Minibinder design against a Timema COP9 signalosome subunit 3 helical repeat protein

The target was a Timema protein containing the N-terminal helical repeats of COP9 signalosome complex subunit 3, possibly represented here by just one domain. Its site was a largely helical surface with hydrophobic stretches and polar patches.

Target sequence: MRELVLAALLISSATVRPESNFRELCEQLSKLTEVLMKNSQHLDNVLETLDLQQHSLGVLAVLCVKLSLPAPSATPDHHEILFAQVQEFITGCNGEQVRFAPDTYAELCHLLTNSLVEQKTPLRGIDLLCRAIHKIQLFDSQLTSVHADLCQLCLLAKCFKPALDILNTDVTSISQEVGAFLLQFIVLF

Starting binder, 67 residues: NSEKARKKMRKLLKLFKKFVQVFKLLKKQLEDDDDPEEREEMKKFYRKLKKIIKKLFKKIIKIFAKQ

Folding the sequences together gives this model.
């Protein structure tokens, strides 16, 4: 129990250093994820000890594990509680920390998307994924898998404007004739 | 150097595959939807997704051609 809290705190409070520490951080997050999976019944206790701003990477790791696990039968409001926890994280997390684990952040959004699709509630995720994209665009304006997840939720909910708006950014000019030809070959596969 | 290029290629392929899956979903919905307003929005969506997929494919081809 306390070792899990210490591990999360050490990962989150370990100095987020310029790019030279990126590989170590990814390895630490992977090892933490394995420990958290093995101690899944204590994850809410771990979350209670973490601060969204100071321990953003620790909270991120815990939430990814919770989203990966099946709902416990003893917690009837599990999906509502977990959704609220993810919403609170995206709203209040420290972007300076999250930017050093972009793949893990994208994984959180992907796991949430799959959960909402399984629950047949895609509409609930649209605003939240828009916020998630905005948070990472403060540091990077690249197209990410979170954009694709948003598009999926928007299609399933038949709520098209958010997807159209997010896809208006950063368009590189490509000849429509050449691009259409190549796309026909790719889309068939 | 070589390993960094392989990691970039794998990430790009995963992203490309995700957008292709979304595009296939859109094509299926266009077949089944009779609402003119929804169809018009989906056609706008189709055009934007097509551009995204073209851009990703072009990047993949450039990286592959350098290998």
């Amino acid at each position: 129990m306390r070792e899990l809290v210490l591990a999360a705190l050490l990962i989150s409070s370990a100095t987020v250093r310029p790019e030279s520490n990126f590989r170590e951080l990814c390895e630490q997050l992977s090892k933490l994820t394995e420990v958290l999976m093995k101690n899944s019944q204590h994850l809410d206790n771990v979350l209670e000890t973490l601060d969204l701003q100071q321990h953003s990477l620790g909270v991120l790791a815990v939430l990814c594990v919770k989203l990966s696990l099946p709902a416990p039968s003893a917690t009837p409001d599990h999906h509502e509680i977990l959704f609220a926890q993810v919403q609170e994280f995206i709203t209040g997390c420290n972007g300076e920390q999250v930017r050093f684990a972009p793949d893990t952040y994208a994984e959180l959004c992907h796991l949430l998307t799959n959960s909402l699709v399984e629950q047949k509630t895609p509409l609930r995720g649209i605003d939240l994924l828009c916020r998630a994209i905005h948070k990472i665009q403060l540091f990077d304006s690249q197209l990410t898998s979170v954009h694709a997840d948003l598009c999926q939720l928007c299609l399933l909910a038949k709520c098209f404007k958010p997807a159209l708006d997010i896809l208006n950014t950063d368009v590189t000019s490509i000849s429509q004739e050449v691009g259409a030809f190549l796309l026909q070959f790719i889309v068939l596969f | 150097n070589s390993e960094k290029a392989r990691k970039k290629m794998r990430k790009l392929l995963k992203l490309f595959k995700k957008f292709v899956q979304v595009f296939k979903l859109l094509k299926k919905q266009l077949e089944d939807d009779d609402d003119p307003e929804e169809r018009e929005e989906m056609k706008k969506f189709y055009r934007k997704l097509k551009k995204i997929i073209k851009k990703l494919f072009k990047k993949i081809i450039k990286i592959f051609a350098k290998q």

Every structure and outcome here was computed from modelled complexes, not measured. The binder laid two helices across the site, and each step was compared with the working design, the best one up to that point.

Step 1 made D33E and K54M, and predicted binding went down sharply. Binder Asp33, in the loop between the helices, had formed a salt bridge with target Lys158, and binder Lys54 had rested on target Leu183. The variant could not be placed reliably, so neither change could be singled out.

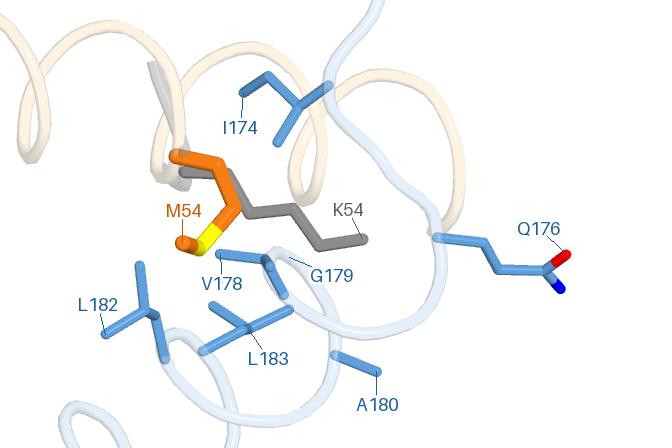
K54M near target Ile174, Leu182 and Leu183, with the old side chain gray, the new one orange and target residues blue. These views use one predicted model apiece and draw its polar contacts as dashes; the text follows the consensus of the predictions, so the two can differ.

After V20A and K54Y in step 2, the binder was predicted to hold on more loosely. Neither valine nor alanine at binder position 20 made lasting contact. Tyr54 gave up target Leu183, and the binder shifted, parting its Lys55 from target Ile174. Thinner packing along the second helix may explain the loss.

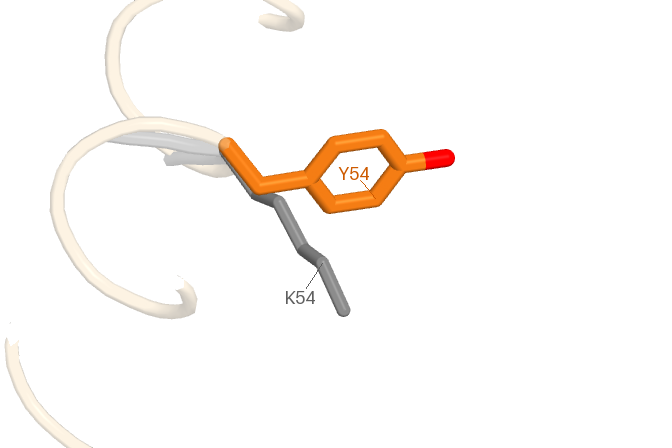
K54Y, with the old binder laid onto the new pose and no target residue close enough to draw.

In step 3, V22T with K54M was a large setback for predicted binding, and no dependable pose emerged. Binder Val22 had sat against target Cys151 and Gln152. Threonine is similar in shape, but its hydroxyl may be costly to bury. K54M could equally have been responsible.

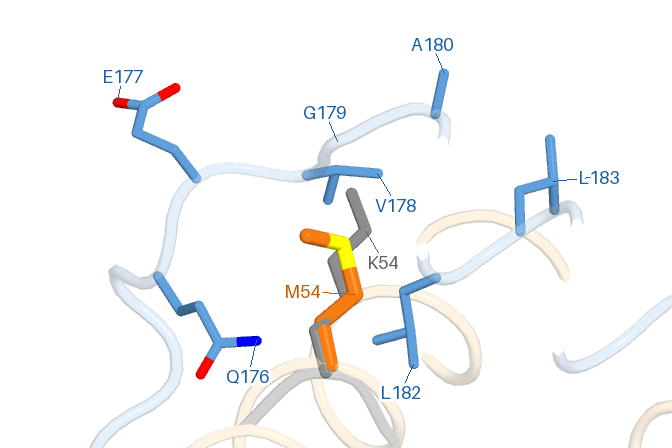
K54M beside target Gly179, Leu182 and Leu183.

For E41D and I52R in step 4, the model expected binding to fall steeply and could not settle on a pose. Binder Glu41 had lain against target Phe160, and binder Ile52 against target Leu143 and Leu167. Aspartate has less reach, while arginine probably put a charge where the leucines favored a hydrocarbon.

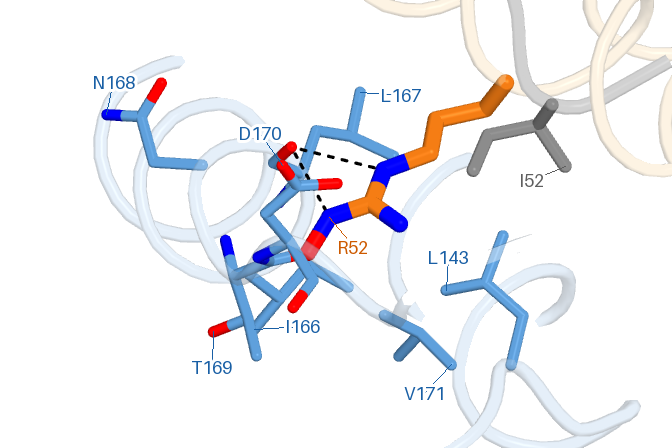
I52R with target Leu143, Leu167 and Asn168.

In silico, step 5's K8R and K50L raised affinity, and this became the working design. Binder position 8 had no lasting contact before or after, and Leu50 only grazed target Leu182, where Lys50 had made no steady contact. As the pose shifted, binder Val22 traded target Gln152 for Ala148, and binder Phe57 left target Ile186. Leucine may suit this hydrophobic neighborhood, but the contacts did not clearly explain the gain.

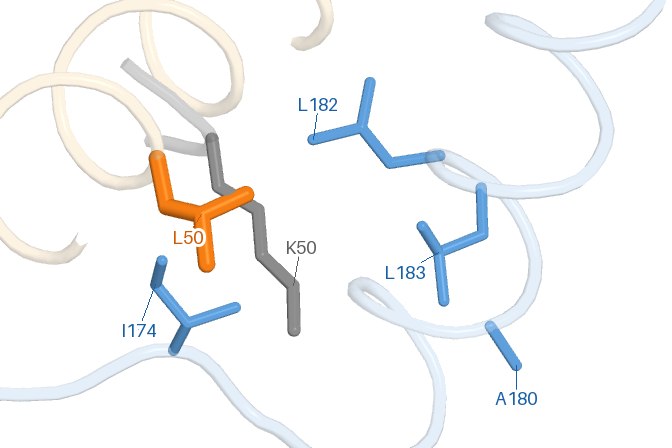
K50L near target Ile174, Leu182 and Leu183.

Step 6, V22W and E38A, was flagged for a possible large affinity loss and gave no reliable pose. Binder Val22 had fitted against target Ala148 and Cys151, probably too tight a space for tryptophan. Alanine also removed the charge with which binder Glu38, lying on target Phe160, had paired with target Lys158.

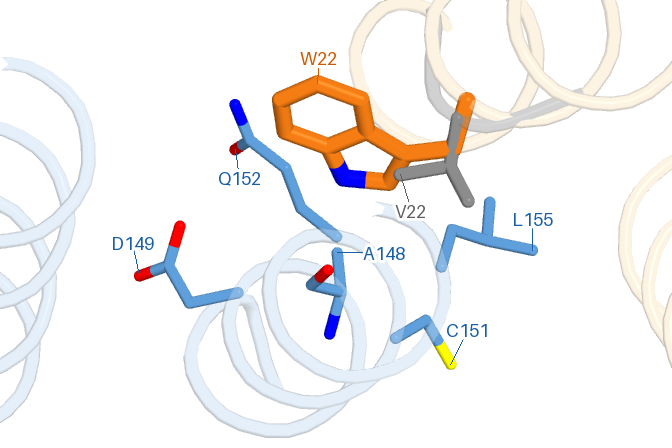
V22W among target Ala148, Cys151 and Gln152, with the variant laid onto the earlier design's pose.

With D33Q and E41N in step 7, predicted binding went far down. Binder Asn41 still lay on target Phe160, but neutral Gln33 only brushed target Lys158, and binder Glu38 lost its salt bridge to that lysine too. Binder Gln29 also lost a hydrogen bond to the backbone of target Leu155. Leaving Lys158 without either acidic partner was a plausible cause.

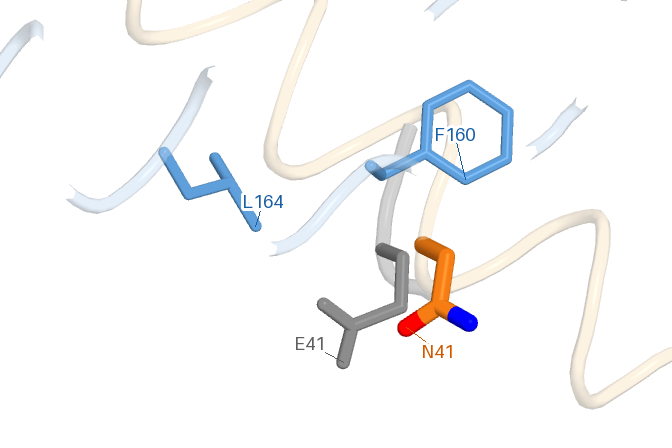
E41N beside target Phe160 and Leu164.

After K51S and K54M in step 8, the modelled grip was much looser. Neither binder lysine had steady contact in the working design, whereas Ser51 reached target Val171 and Met54 met target Ile174 and Leu182. The binder shifted, gaining contact with target Leu183 and Ile186 but separating its Glu38 from target Phe160 and its Phe45 from target Leu167. The new contacts may have come at the expense of better ones.

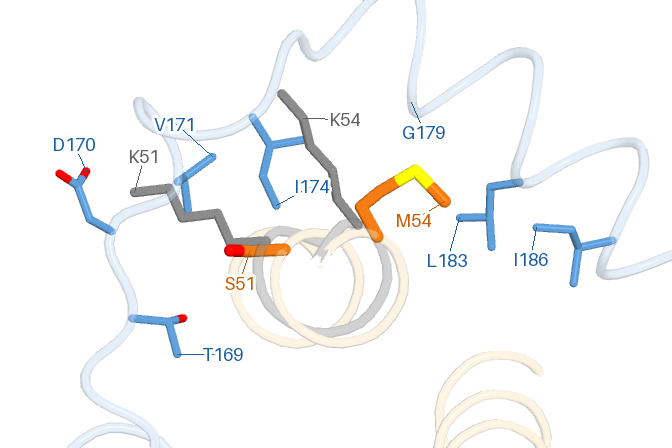
K54M and K51S with target Val171, Ile174 and Leu183.

In step 9, K18Q with I52V was an improvement in predicted binding, and both were carried forward. Binder Lys18 had a hydrogen bond to target His110 and a salt bridge to target Asp149. Gln18 instead hydrogen-bonded to Asp149 and the backbone of target Ser145, still lying against Ser145 and Ala148. The smaller binder Val52 kept target Leu143, while binder Leu49 took over target Leu167 in a shifted pose. Glutamine's neutral amide may fit this polar patch better, though neither change was tested alone.

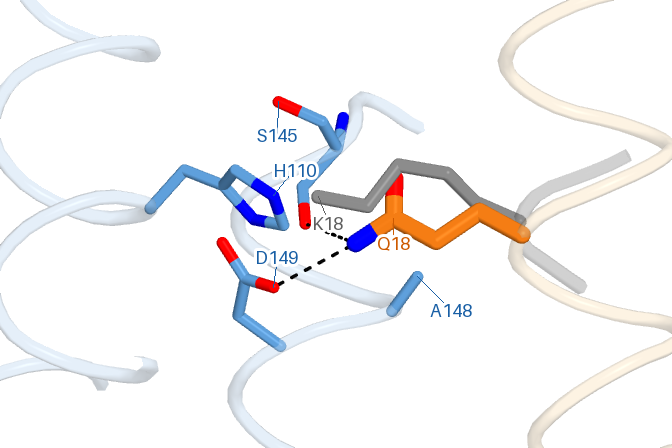
K18Q with target His110, Ser145, Ala148 and Asp149.

For L15Y and K59Q in step 10, the model expected binding to fall. Binder Leu15 had covered target Leu143 and Thr144. Tyr15 lay on Thr144 and Ser145 instead, and binder Gln18 lost its backbone hydrogen bond. Binder position 59 made no lasting contact either way, so the loss of leucine against leucine seemed the likelier cause.

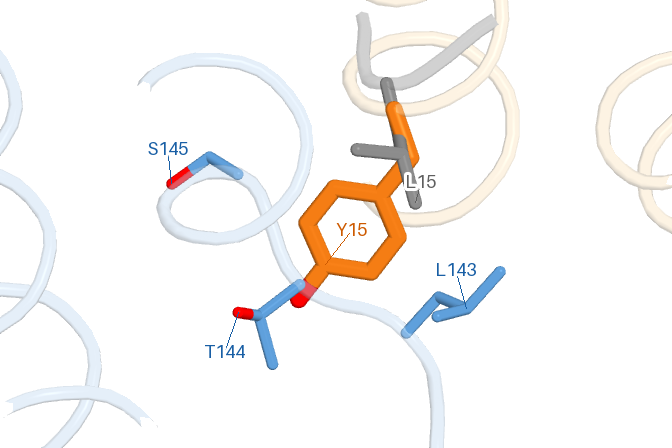
L15Y against target Leu143, Thr144 and Ser145.

In silico, step 11's F23A and K54M lowered affinity greatly. Binder Lys54, by now resting on target Ile174 and Leu182, became a methionine that also reached Val178 and Gly179 in a shifted pose. Binder position 23 had no steady target contact in either form. The contacts did not explain the loss, although removing phenylalanine might have weakened the binder's own core.

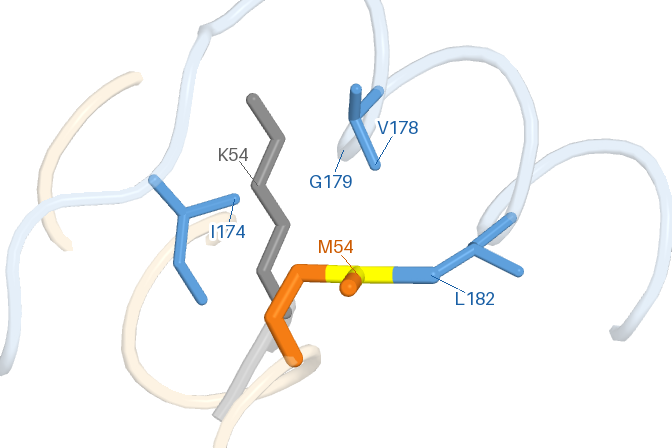
K54M with target Ile174, Val178, Gly179 and Leu182.

Step 12, F19W and F57Y, was flagged as probably neutral for affinity, and the working design stayed. Binder Phe19 had touched target His147 and Ala148, and tryptophan added Leu143, Cys151 and Leu167. Binder Tyr57 kept target Leu182 but lost Phe185, and binder Leu49 left Leu167 as the pose moved. There appeared to be room for the larger ring, with gains and losses perhaps cancelling.

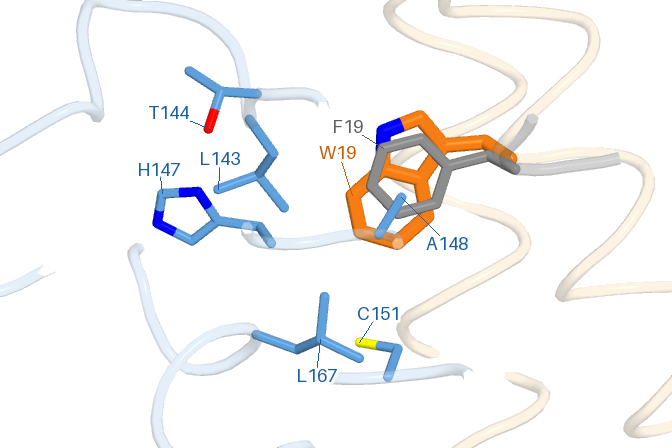
F19W among target Leu143, His147, Ala148, Cys151 and Leu167.

With F16H and K55R in step 13, predicted binding stayed about the same, and neither was kept. Binder His16 lost the contact that phenylalanine had made with target Phe185. Binder Arg55 skimmed target Leu143 and Thr169, where lysine had no steady partner. The Phe185 contact therefore looked dispensable.

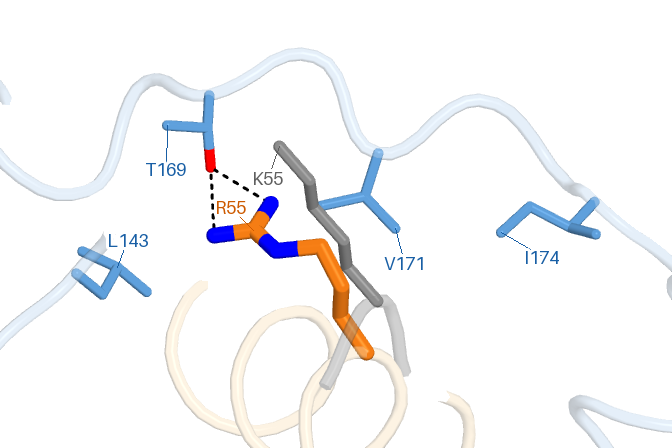
K55R near target Leu143 and Thr169.

After L15E and Q18L in step 14, the binder was expected to hold on far more loosely. Binder Glu15 kept target Thr144 but lost Leu143. Binder Leu18 touched only target Ser145 and could make neither of glutamine's hydrogen bonds. A new salt bridge from binder Lys14 to target Glu107 did not compensate. Both changes seemed mismatched, with a charge facing a hydrophobic spot and a hydrocarbon facing a polar one.

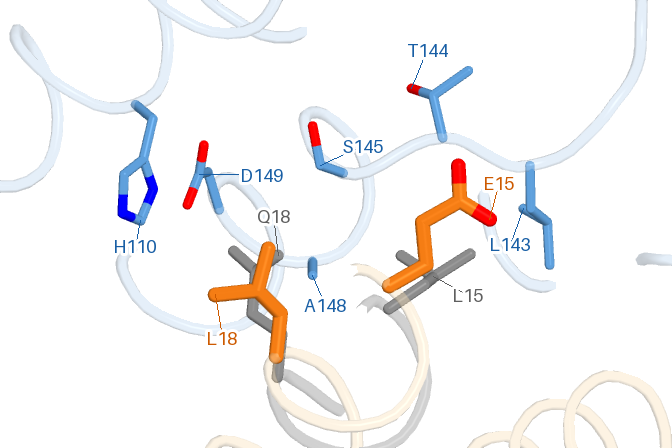
Q18L and L15E with target Leu143, Thr144, Ser145 and Asp149.

In step 15, E38L with F45H was a large move backward in predicted binding, leaving no trustworthy pose. Binder Phe45 had filled a hydrophobic hollow formed by target Cys151, Leu155, Phe160, Ala163 and Leu167, which the smaller, polar histidine probably suited poorly. Leucine also removed binder Glu38's salt bridge with target Lys158.

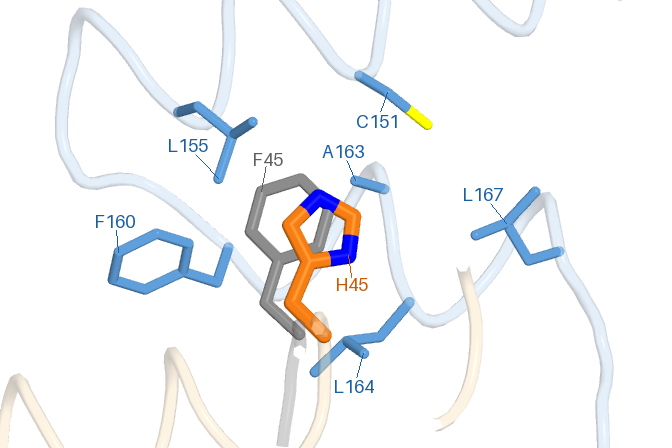
F45H among target Cys151, Leu155, Phe160, Ala163 and Leu167.

For L25Q and F57H in step 16, the model expected binding roughly to hold, and the working design was retained. Binder Leu25 had leaned on target Leu155 and Leu156, whereas Gln25 hydrogen-bonded to target Gln152. Binder His57 lost target Leu182 and Phe185. Neither hydrophobic contact seemed essential, though the new hydrogen bond may have offset some cost.

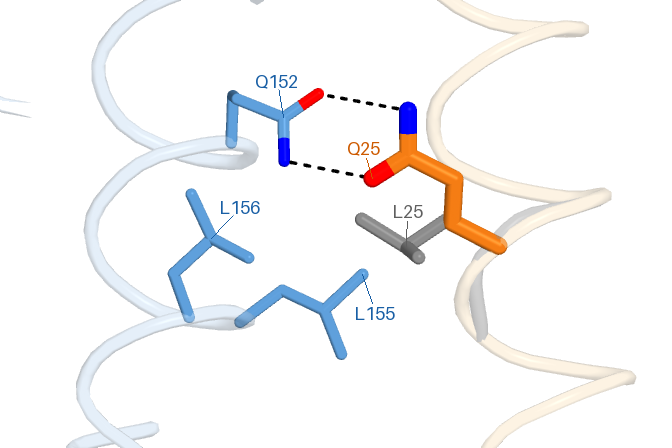
L25Q near target Gln152, Leu155 and Leu156, with the old binder laid onto the new pose.

The best design overall came from step 9 and carried K8R, K18Q, K50L and I52V. It was predicted to bind far better than the starting binder, with a confidently modelled interface.

Final binder: NSEKARKRMRKLLKLFKQFVQVFKLLKKQLEDDDDPEEREEMKKFYRKLLKVIKKLFKKIIKIFAKQ

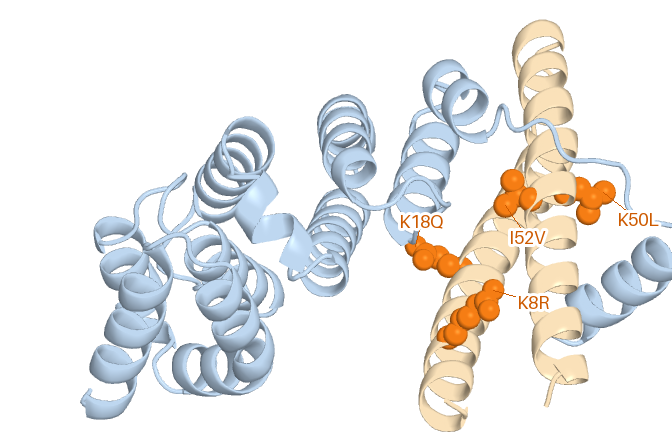
The final complex, with the target pale blue, the binder pale orange and the side chains that differ from the start as orange spheres.

Changes always came in pairs, so the preferences at single positions were inferences. The predictions favored a hydrophobic center on the binder: Phe45 in the hollow between target Leu155, Phe160 and Leu167, a compact Val22 against target Cys151, and aliphatic Leu15 and Val52 on target Leu143. Around it they favored a hydrogen-bonding Gln18 facing target Ser145 and Asp149, acidic Asp33 and Glu38 around target Lys158, and Glu41 against target Phe160. Binder positions 16, 19, 25, 55 and 57 appeared more forgiving.

The predictions argued against charge at binder positions 15 and 52, polarity at 22 and 45, bulk at 15 and 22, a hydrocarbon at 18, and neutralizing the partners of target Lys158. They also favored keeping binder Lys54, since every variant that replaced it fared worse, even when the replacement touched more of the target.